# Antibody Fv replacements against a Paenibacillus YetF C-terminal domain-containing protein

Target, the YetF C-terminal domain-containing protein: MPAQIKYASLPLPLIMNGKVMDKNLEQISQTRFWLKNQIQFRGLKHFKEINLCTLDHKGRMYIVTGE

Starting Fv, numbered sequentially along each chain: VH: QVQLVQSGAEVKKPGSSVKVSCKASGGTSNNYAISWVRQAPGQGLEWMGWINLKSGNTNYAQKFQGRVIITADESSNTAYMELNSLKSEDTAVYYCAKRDIYTSSPRRATTLGDIEIWGQGTMVTVSS VL: DIVLTQTPLSLPVSLGDQASISCRSSQSLSNPFFNTFLHWYLQKPGQSPKLLIYKVSNRLSGVPDRFSGSGSGTDFTLKISRVEAEDLGVYFCSQDFQYPFLTFGAGTKLELK

Backbone model:
Amino acid sequence: MPAQIKYASLPLPLIMNGKVMDKNLEQISQTRFWLKNQIQFRGLKHFKEINLCTLDHKGRMYIVTGE
Amino acid sequence: QVQLVQSGAEVKKPGSSVKVSCKASGGTSNNYAISWVRQAPGQGLEWMGWINLKSGNTNYAQKFQGRVIITADESSNTAYMELNSLKSEDTAVYYCAKRDIYTSSPRRATTLGDIEIWGQGTMVTVSS
Amino acid sequence: DIVLTQTPLSLPVSLGDQASISCRSSQSLSNPFFNTFLHWYLQKPGQSPKLLIYKVSNRLSGVPDRFSGSGSGTDFTLKISRVEAEDLGVYFCSQDFQYPFLTFGAGTKLELK
């Protein structure tokens, strides 16, 4: 049986420059409410303070607020 | 080495309140969230709410909204869960669970740890 | 809301048996972009639940390799290849796909025949 090689997806952006990527949320069956709770659990409050929020293929959410 | 230590067992009358503490010690992170979960005798686990200790951000399960208050004292690494208007159905073991939040400079990149650490549990008995 | 349904609720075994515990989600927990937030805990009598497997198949450090998790979509399985006495207790699946809104199954009691 041939080995099946799975390539990692590029990280999926959920927020870019304070703007929610609604189409990408739909692709993962999530809402802005879910996303708000994700950032608030991590100690952030508002989408507008986030420069980049991504999910990688392992489900790790990476959030950059920048300076 | 990371340890969550909860306050001792309590026996309460219906209509009263209980406040359970959860102190984190031995960890290397000073940025984390505490979730509260309970388990009635012979039953499964039921999520109640969470608090981020550093920010004070919190949210509650709808079932407990209006009866539960989750607070924290960042300086003592202690979270508190207060449940009001107790009923016999609130008899349960109450657990806190900790999940670390990692932030790195200079971009303030934030990620959530994969590992959840649980306290030993606090038995609250509500009897008439 | 997501409901997790575990089967069986009670699983009698002899030491050395293979055990298999099922967790079914009311909604798919899979997507094309990342691993699934489905976890397994063991709760021994008088103790708090302890995490064994996170994100379907990843063993927590110190968890023996006789434990394995698998599954996708709505169907997930925890297997124990050779049950030892220290493995007895109640196993819970949980999901945090809507984290921090945690959901737990009702549990499966692994007990001696």

Every structure and effect reported here came from computational prediction rather than measurement.

## Round 1: heavy Ala109Ile

Swapping in heavy Ala109Ile gave a stronger predicted binder. In CDR-H3, alanine had touched only target Tyr62, whereas isoleucine also reached Val64, and neighbouring heavy Arg108 gained a backbone hydrogen bond with target Thr65. The larger side chain probably covered this hydrophobic strand better. This became the working design.

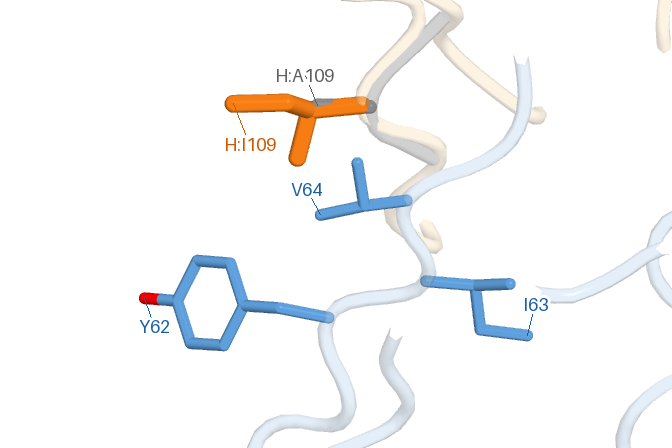
Heavy Ala109Ile, with the old side chain gray, the new one orange, and target Tyr62, Ile63 and Val64 blue. Only one of the repeated predictions is pictured each time, with dashes for its possible hydrogen bonds; some don't hold up in repeat predictions, and the text doesn't count them.

## Round 2: heavy Asn52Trp, Ile109Met, Thr110Ile; light Asn35Gln

Following these four replacements, the target was predicted to be bound far worse than by the working design. Heavy Asn52 had hydrogen-bonded to the backbone of target Phe41, where tryptophan may have been too bulky. However, the variant could not be placed reliably, so no culprit could be identified. It was dropped.

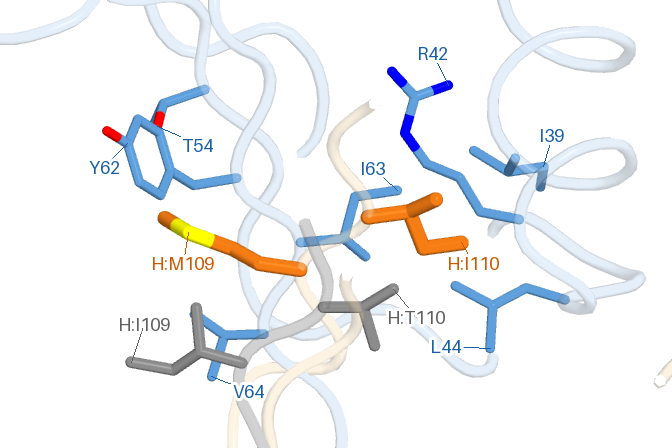
Heavy Thr110Ile and Ile109Met, overlaid on the earlier pose near target Arg42, Leu44, Tyr62 and Val64.

## Round 3: heavy Thr110Asp

For heavy Thr110Asp, computed binding was weaker. Threonine had rested against target Arg42 and paired backbone to backbone with Ile63. Aspartate only touched target Tyr62, which heavy Ile109 and Thr111 both lost, while heavy Arg107 picked up target Thr65 and Glu67. A charge probably suited this largely nonpolar spot poorly and shifted the loop. Threonine stayed.

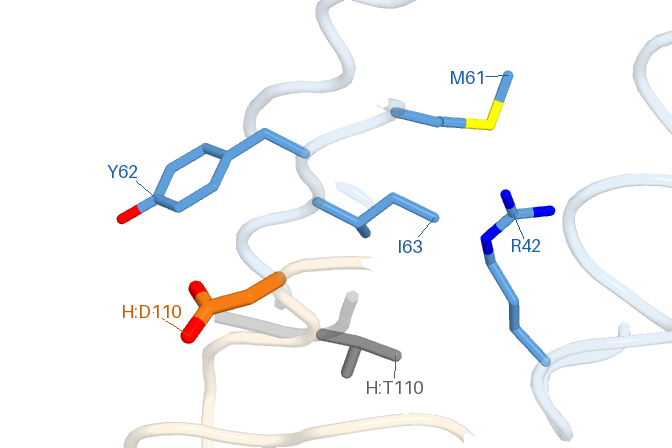
Heavy Thr110Asp with target Arg42, Met61, Tyr62 and Ile63.

## Round 4: heavy Arg108Lys

Introducing heavy Arg108Lys left an about equally good predicted binder. Both residues made the same backbone hydrogen bond with target Thr65, which likely explained why the side chain mattered little. The working design kept arginine.

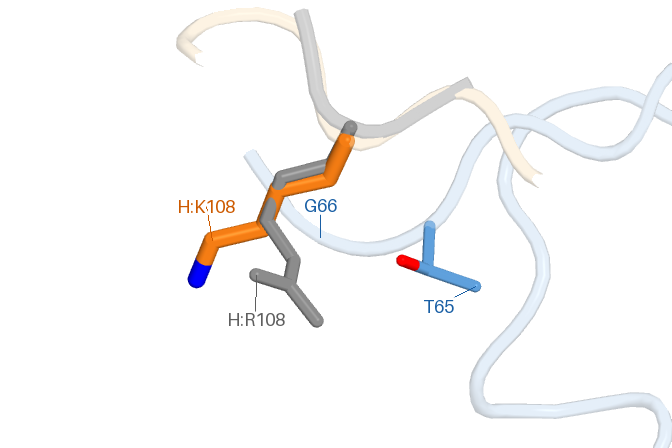
Heavy Arg108Lys beside target Thr65 and Gly66.

## Round 5: heavy Asn52Phe, Ile101Tyr, Asp114Trp; light Phe97Met

After these replacements, the target was expected to be bound far worse. No trustworthy complex emerged, and the set was discarded. It removed the side chains behind heavy Asn52's hydrogen bond to target Phe41 and heavy Asp114's salt bridge with target Arg60, but neither loss was tested alone.

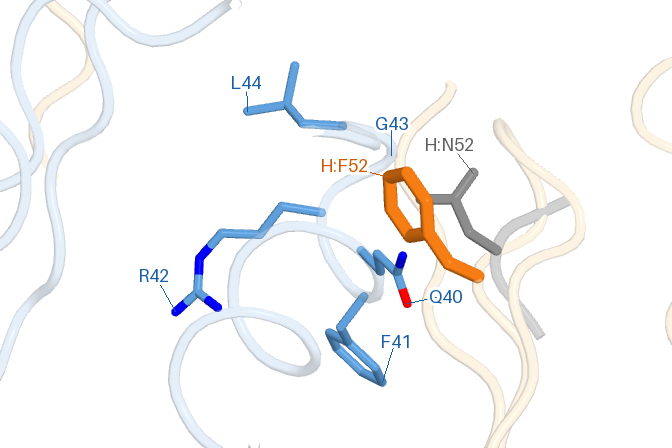
Heavy Asn52Phe, overlaid on the earlier pose beside target Gln40 through Leu44.

## Round 6: heavy Arg108His

Heavy Arg108His left computed binding essentially unaltered. Histidine preserved the backbone bond with target Thr65 and touched Glu67, while light Phe97 lost a hydrogen bond to target Trp34. Heavy position 108 again seemed tolerant, and arginine stayed.

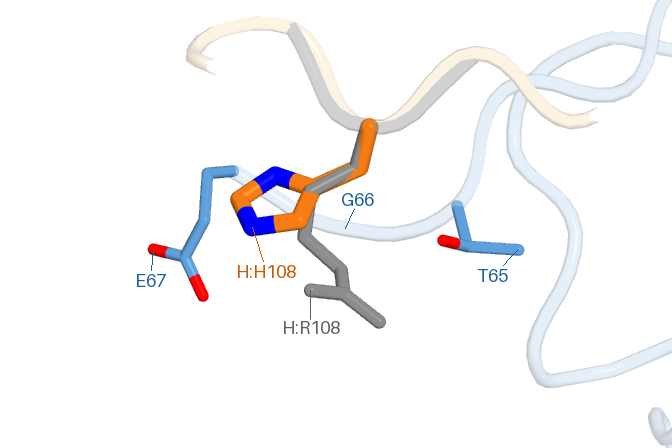
Heavy Arg108His with target Thr65, Gly66 and Glu67.

## Round 7: heavy Trp50Met, Ser55Asn, Thr111Tyr; light Asn31His

Swapping in this set produced a much weaker predicted binder, which was not kept. Heavy Trp50 had lain against target Gln40 and Phe41, and heavy Thr111 against target Tyr62. Losing the broad indole or crowding the strand could have hurt, but the variant's position was too uncertain to tell.

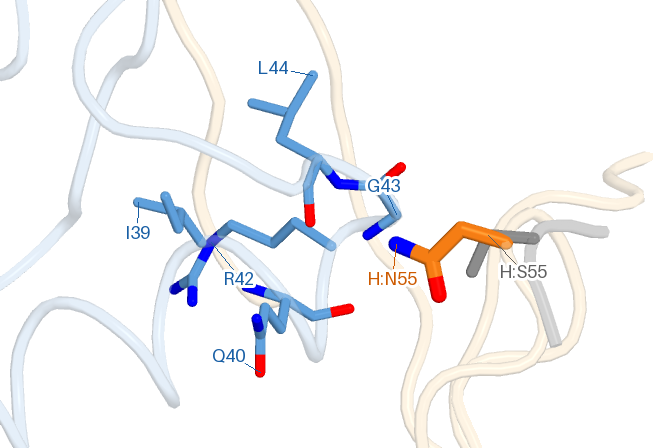
Heavy Ser55Asn, overlaid on the earlier pose near target Gln40, Gly43 and Leu44.

## Round 8: heavy Ser55Leu, Asn57Arg, Leu112Asp; light Phe34His

Following these replacements, the target was predicted to be bound worse. Heavy Leu55 reached more of the target, but heavy Arg57 lost asparagine's hydrogen bonds to the backbone of target Gln40 and Leu44. Heavy Asp112 traded packing against target Phe41 and Arg42 for a salt bridge with Arg42, and heavy Asp114's bridge to target Arg60 disappeared. Light His34 only grazed target His57, where phenylalanine had also covered Ile28, Leu55 and Gly59.

Together, the losses apparently outweighed the new contacts, and the working design stood.

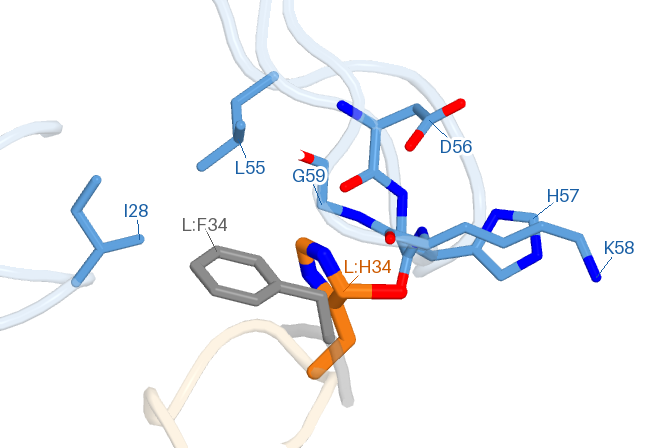
Light Phe34His with target Ile28, Leu55, His57 and Gly59.

## Round 9: heavy Thr110Ile

For heavy Thr110Ile, computed binding was tighter. Isoleucine retained the contact with target Arg42 and the backbone bond with Ile63, and added packing against Leu44. Heavy Asn52 also gained target Gly43, although heavy Arg108 lost its bond with target Thr65.

Isoleucine is beta-branched like threonine, so it plausibly preserved the strand pairing while adding nonpolar surface. Its benefit had been hidden among the other replacements in round 2. This became the working design.

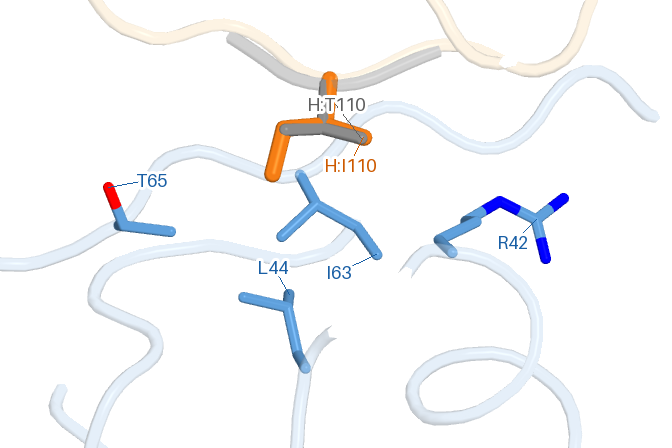
Heavy Thr110Ile with target Arg42, Leu44, Ile63 and Thr65.

## Round 10: light Phe34Tyr

Introducing light Phe34Tyr gave a predicted binder about as good as the working design. Both rings sat against target Ile28, Leu55, His57 and Gly59, and the added hydroxyl in CDR-L1 found no partner. The replacement was not carried forward.

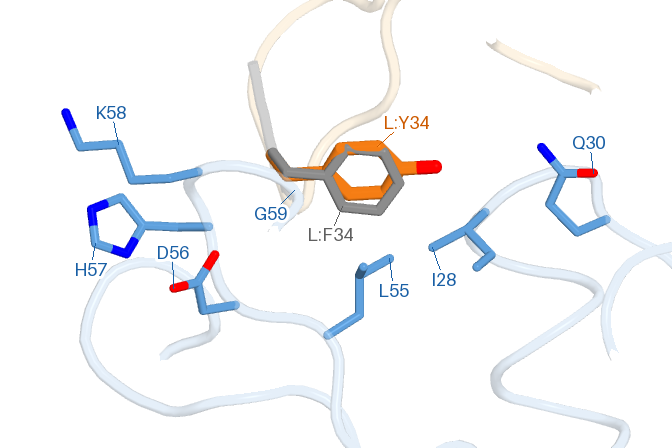
Light Phe34Tyr with target Ile28, Gln30, Leu55 and His57.

## Round 11: heavy Ala33Val; light Phe34Gly, Phe37Tyr, Tyr99Pro

After these replacements, the target was expected to be bound about as well as before. Heavy Val33 still touched target Phe41, but light Gly34 made no lasting contact and light Tyr37 only brushed the surface. Meanwhile, light Pro99 met target Phe33, light Pro32 met target Ile28, and light Asn35 hydrogen-bonded to target Gly59. Those gains may have offset the missing ring. The working design was unchanged.

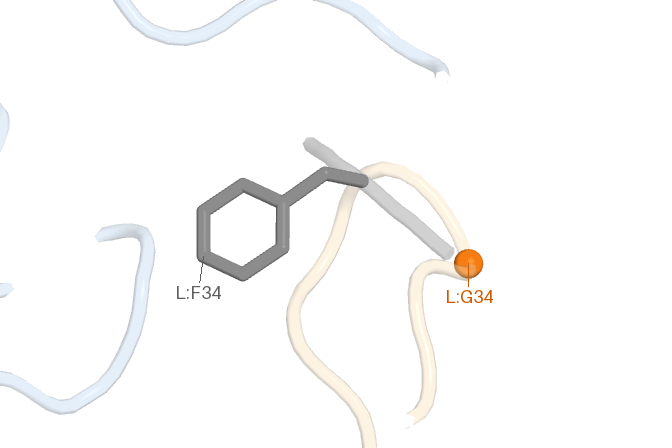
Light Phe34Gly, with the old binder overlaid on the new pose and no target residue near enough to draw.

## Round 12: heavy Ile101Val; light Phe33Tyr, Phe34Tyr, Phe97Asp

For this combination, computed binding was tighter. Light Phe33 had simply leaned on target Gln27 and Ile28. Tyrosine there hydrogen-bonded to the backbone of target Leu10, Leu12 and Leu55 while packing against Leu12, Ile28 and Asp56. Light Tyr34 kept its ring contacts and bonded to target Gln30. In CDR-L3, light Asp97 exchanged packing against target Gln30 for side-chain hydrogen bonds to Gln30 and Trp34. Heavy Val101 touched target Arg42, as isoleucine had.

The new polar network was the likeliest explanation, though no single replacement could be credited, and light Phe34Tyr alone had been neutral. All four entered the working design.

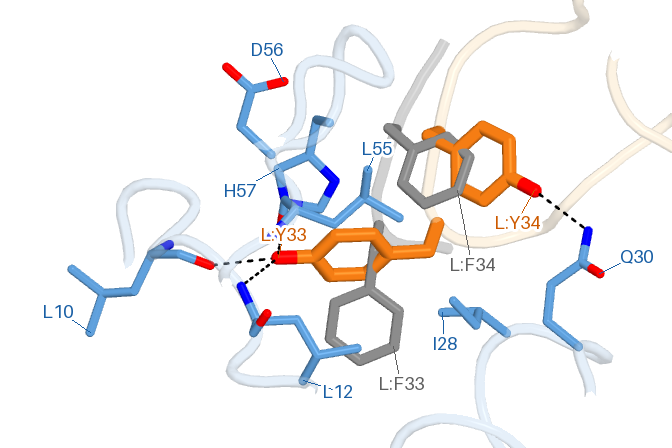
Light Phe33Tyr and Phe34Tyr with target Leu10, Leu12, Ile28, Gln30 and Leu55.

## Round 13: heavy Arg99Asn, Ile110Leu, Leu112Ile; light Tyr99Leu

Swapping in these four gave a weaker predicted binder. Heavy Asn99 and Ile112 kept their predecessors' partners, but heavy Leu110 stopped packing against target Ile63, despite retaining the backbone bond. Light Leu99 touched target Gln38 instead of Phe33, and heavy Trp50 lost its hydrogen bond to target Asn37. Side-chain shape may therefore have mattered alongside hydrophobicity. The set was dropped.

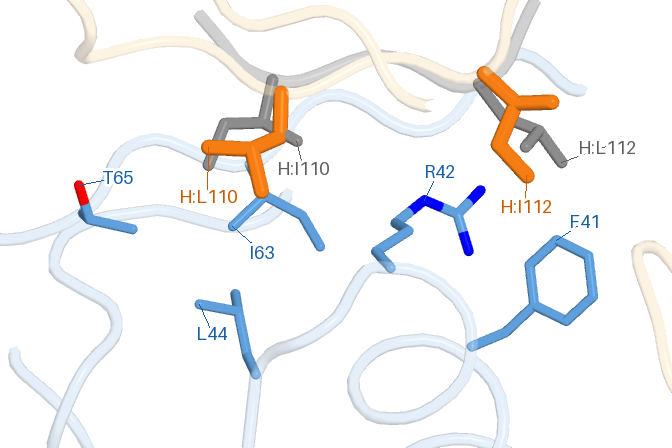
Heavy Ile110Leu and Leu112Ile with target Phe41, Arg42, Leu44 and Ile63.

## Round 14: heavy Ile110Tyr, Leu112Phe; light Tyr99Phe, Phe101Leu

Following these replacements, the target was predicted to be bound far worse. Heavy Tyr110 lost both the packing against target Leu44 and Ile63 and the backbone pairing, perhaps because its ring did not fit. Light Leu101 gave up phenylalanine's contacts with target Phe33, Trp34 and Asn37.

Heavy Phe112 and light Phe99 both touched target Phe41, but hydrogen bonds from heavy Trp50 to target Asn37 and from light Asp97 to target Gln30 vanished. Damage at both strand and helix probably explained the large drop. Nothing was kept.

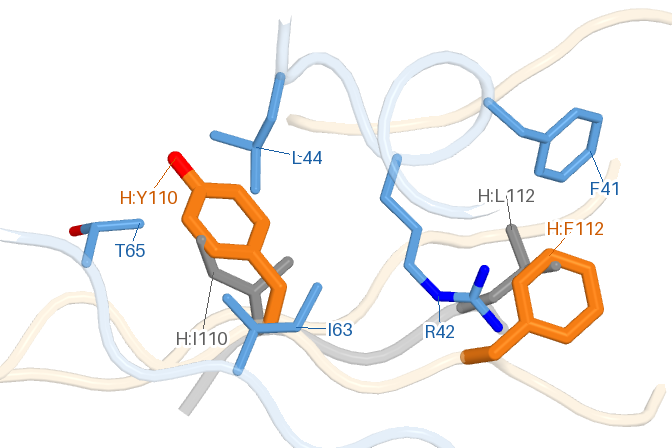
Heavy Ile110Tyr and Leu112Phe with target Phe41, Arg42, Leu44 and Ile63.

## Round 15: heavy Asn57Met

With heavy Asn57Met, computed binding was about the same. This CDR-H2 position lost its hydrogen bonds to the backbone of target Gln40 and Leu44, but methionine lay against Gln40 and Lys45, and heavy Ser55 also reached that lysine. Packing apparently compensated for the polar contacts. Asparagine stayed.

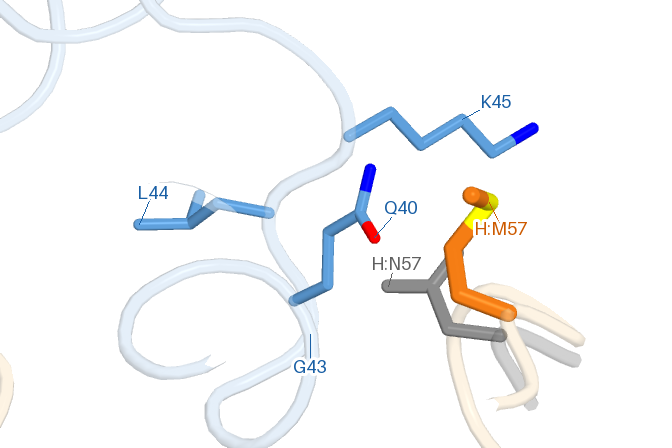
Heavy Asn57Met with target Gln40, Gly43, Leu44 and Lys45.

## Round 16: heavy Ala33Ser, Ser35Asn; light Asn31Ser, Asn35Tyr

Introducing this set left a much weaker predicted binder. Heavy Ser33 and Asn35 made no stable contact, and target Phe41 lost its packing with heavy positions 33 and 99. Light Ser31 lacked asparagine's hydrogen bond to target Ile28, while light Tyr35 still touched target Lys58 but lost the backbone bond with His57. Both chains seemingly loosened at once, and the set was discarded.

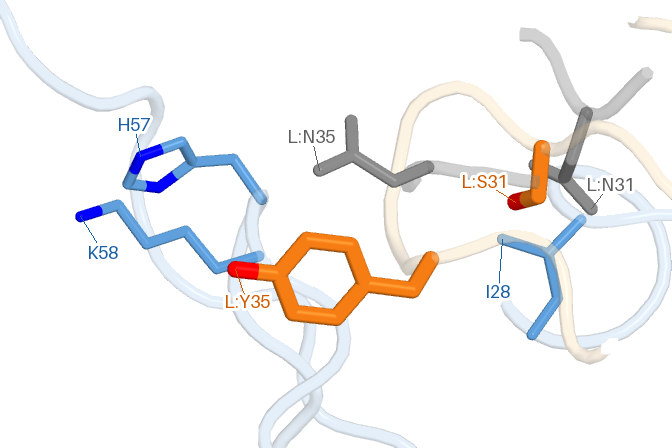
Light Asn35Tyr and Asn31Ser with target Ile28, His57 and Lys58.

## Round 17: heavy Ala33Leu, Arg108His, Leu112Trp; light Asp97Ile

After these replacements, the target was expected to be bound far worse. With no dependable structure, the cause remained uncertain. Heavy Leu33 and Trp112 might have crowded target Phe41, and the side chain of light Ile97 could not hydrogen-bond to target Gln30 or Trp34. Heavy Arg108His, neutral alone earlier, was a less likely cause. The working design stood.

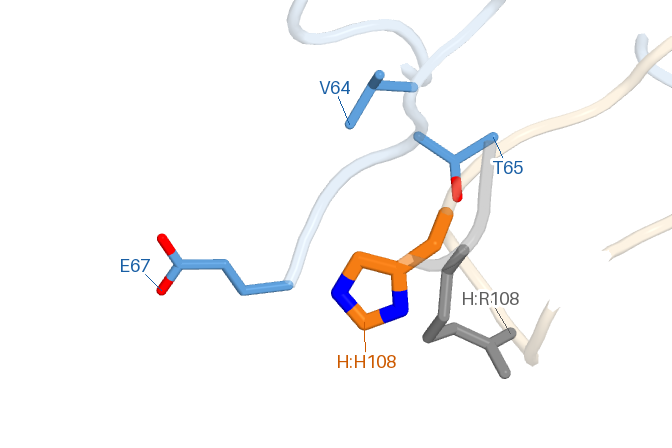
Heavy Arg108His, overlaid on the earlier pose near target Val64, Thr65 and Glu67.

## The resulting design and what the predictions favored

The best design came from round 12 and was predicted to bind far better than the starting Fv. It carried heavy Ile101Val, Ala109Ile and Thr110Ile, plus light Phe33Tyr, Phe34Tyr and Phe97Asp.

Final sequence: VH: QVQLVQSGAEVKKPGSSVKVSCKASGGTSNNYAISWVRQAPGQGLEWMGWINLKSGNTNYAQKFQGRVIITADESSNTAYMELNSLKSEDTAVYYCAKRDVYTSSPRRIITLGDIEIWGQGTMVTVSS VL: DIVLTQTPLSLPVSLGDQASISCRSSQSLSNPYYNTFLHWYLQKPGQSPKLLIYKVSNRLSGVPDRFSGSGSGTDFTLKISRVEAEDLGVYFCSQDDQYPFLTFGAGTKLELK

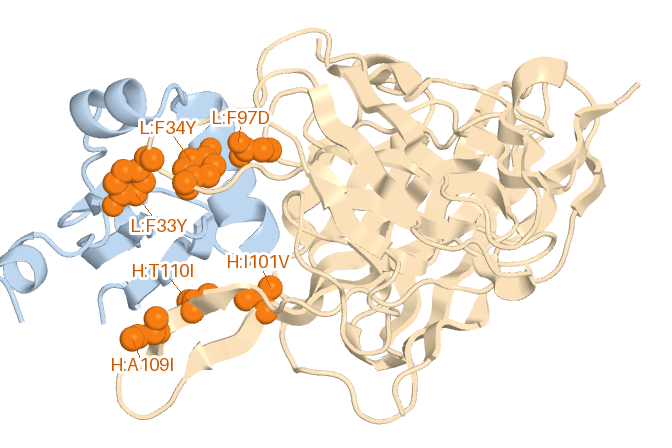
The final complex, with the target pale blue, the binder pale orange, and side chains differing from the start as orange spheres.

The predictions most clearly favored isoleucine at heavy 109 and 110, each supported by a single replacement. These branched, nonpolar residues covered target Tyr62, Ile63 and Leu44 while preserving backbone pairing. Around target Phe41, the favored arrangement kept small heavy Ala33, aromatic Trp50, hydrogen-bonding Asn52 and aliphatic Leu112, although these were only varied in groups.

On the light chain, the predictions favored tyrosines at 33 and 34 together with aspartate at 97, combining ring packing with hydrogen bonds to the target's backbone, Gln30 and Trp34. Light Asn31 and Asn35 supplied further hydrogen bonds, and light Phe101 covered the target helix.

Heavy 57 and 108 tolerated the replacements tried singly. The predictions argued against aspartate at heavy 110 and, less certainly, against aromatic bulk at heavy 52, 110 or 112, added polarity beside target Phe41, and removing the ring at light 101.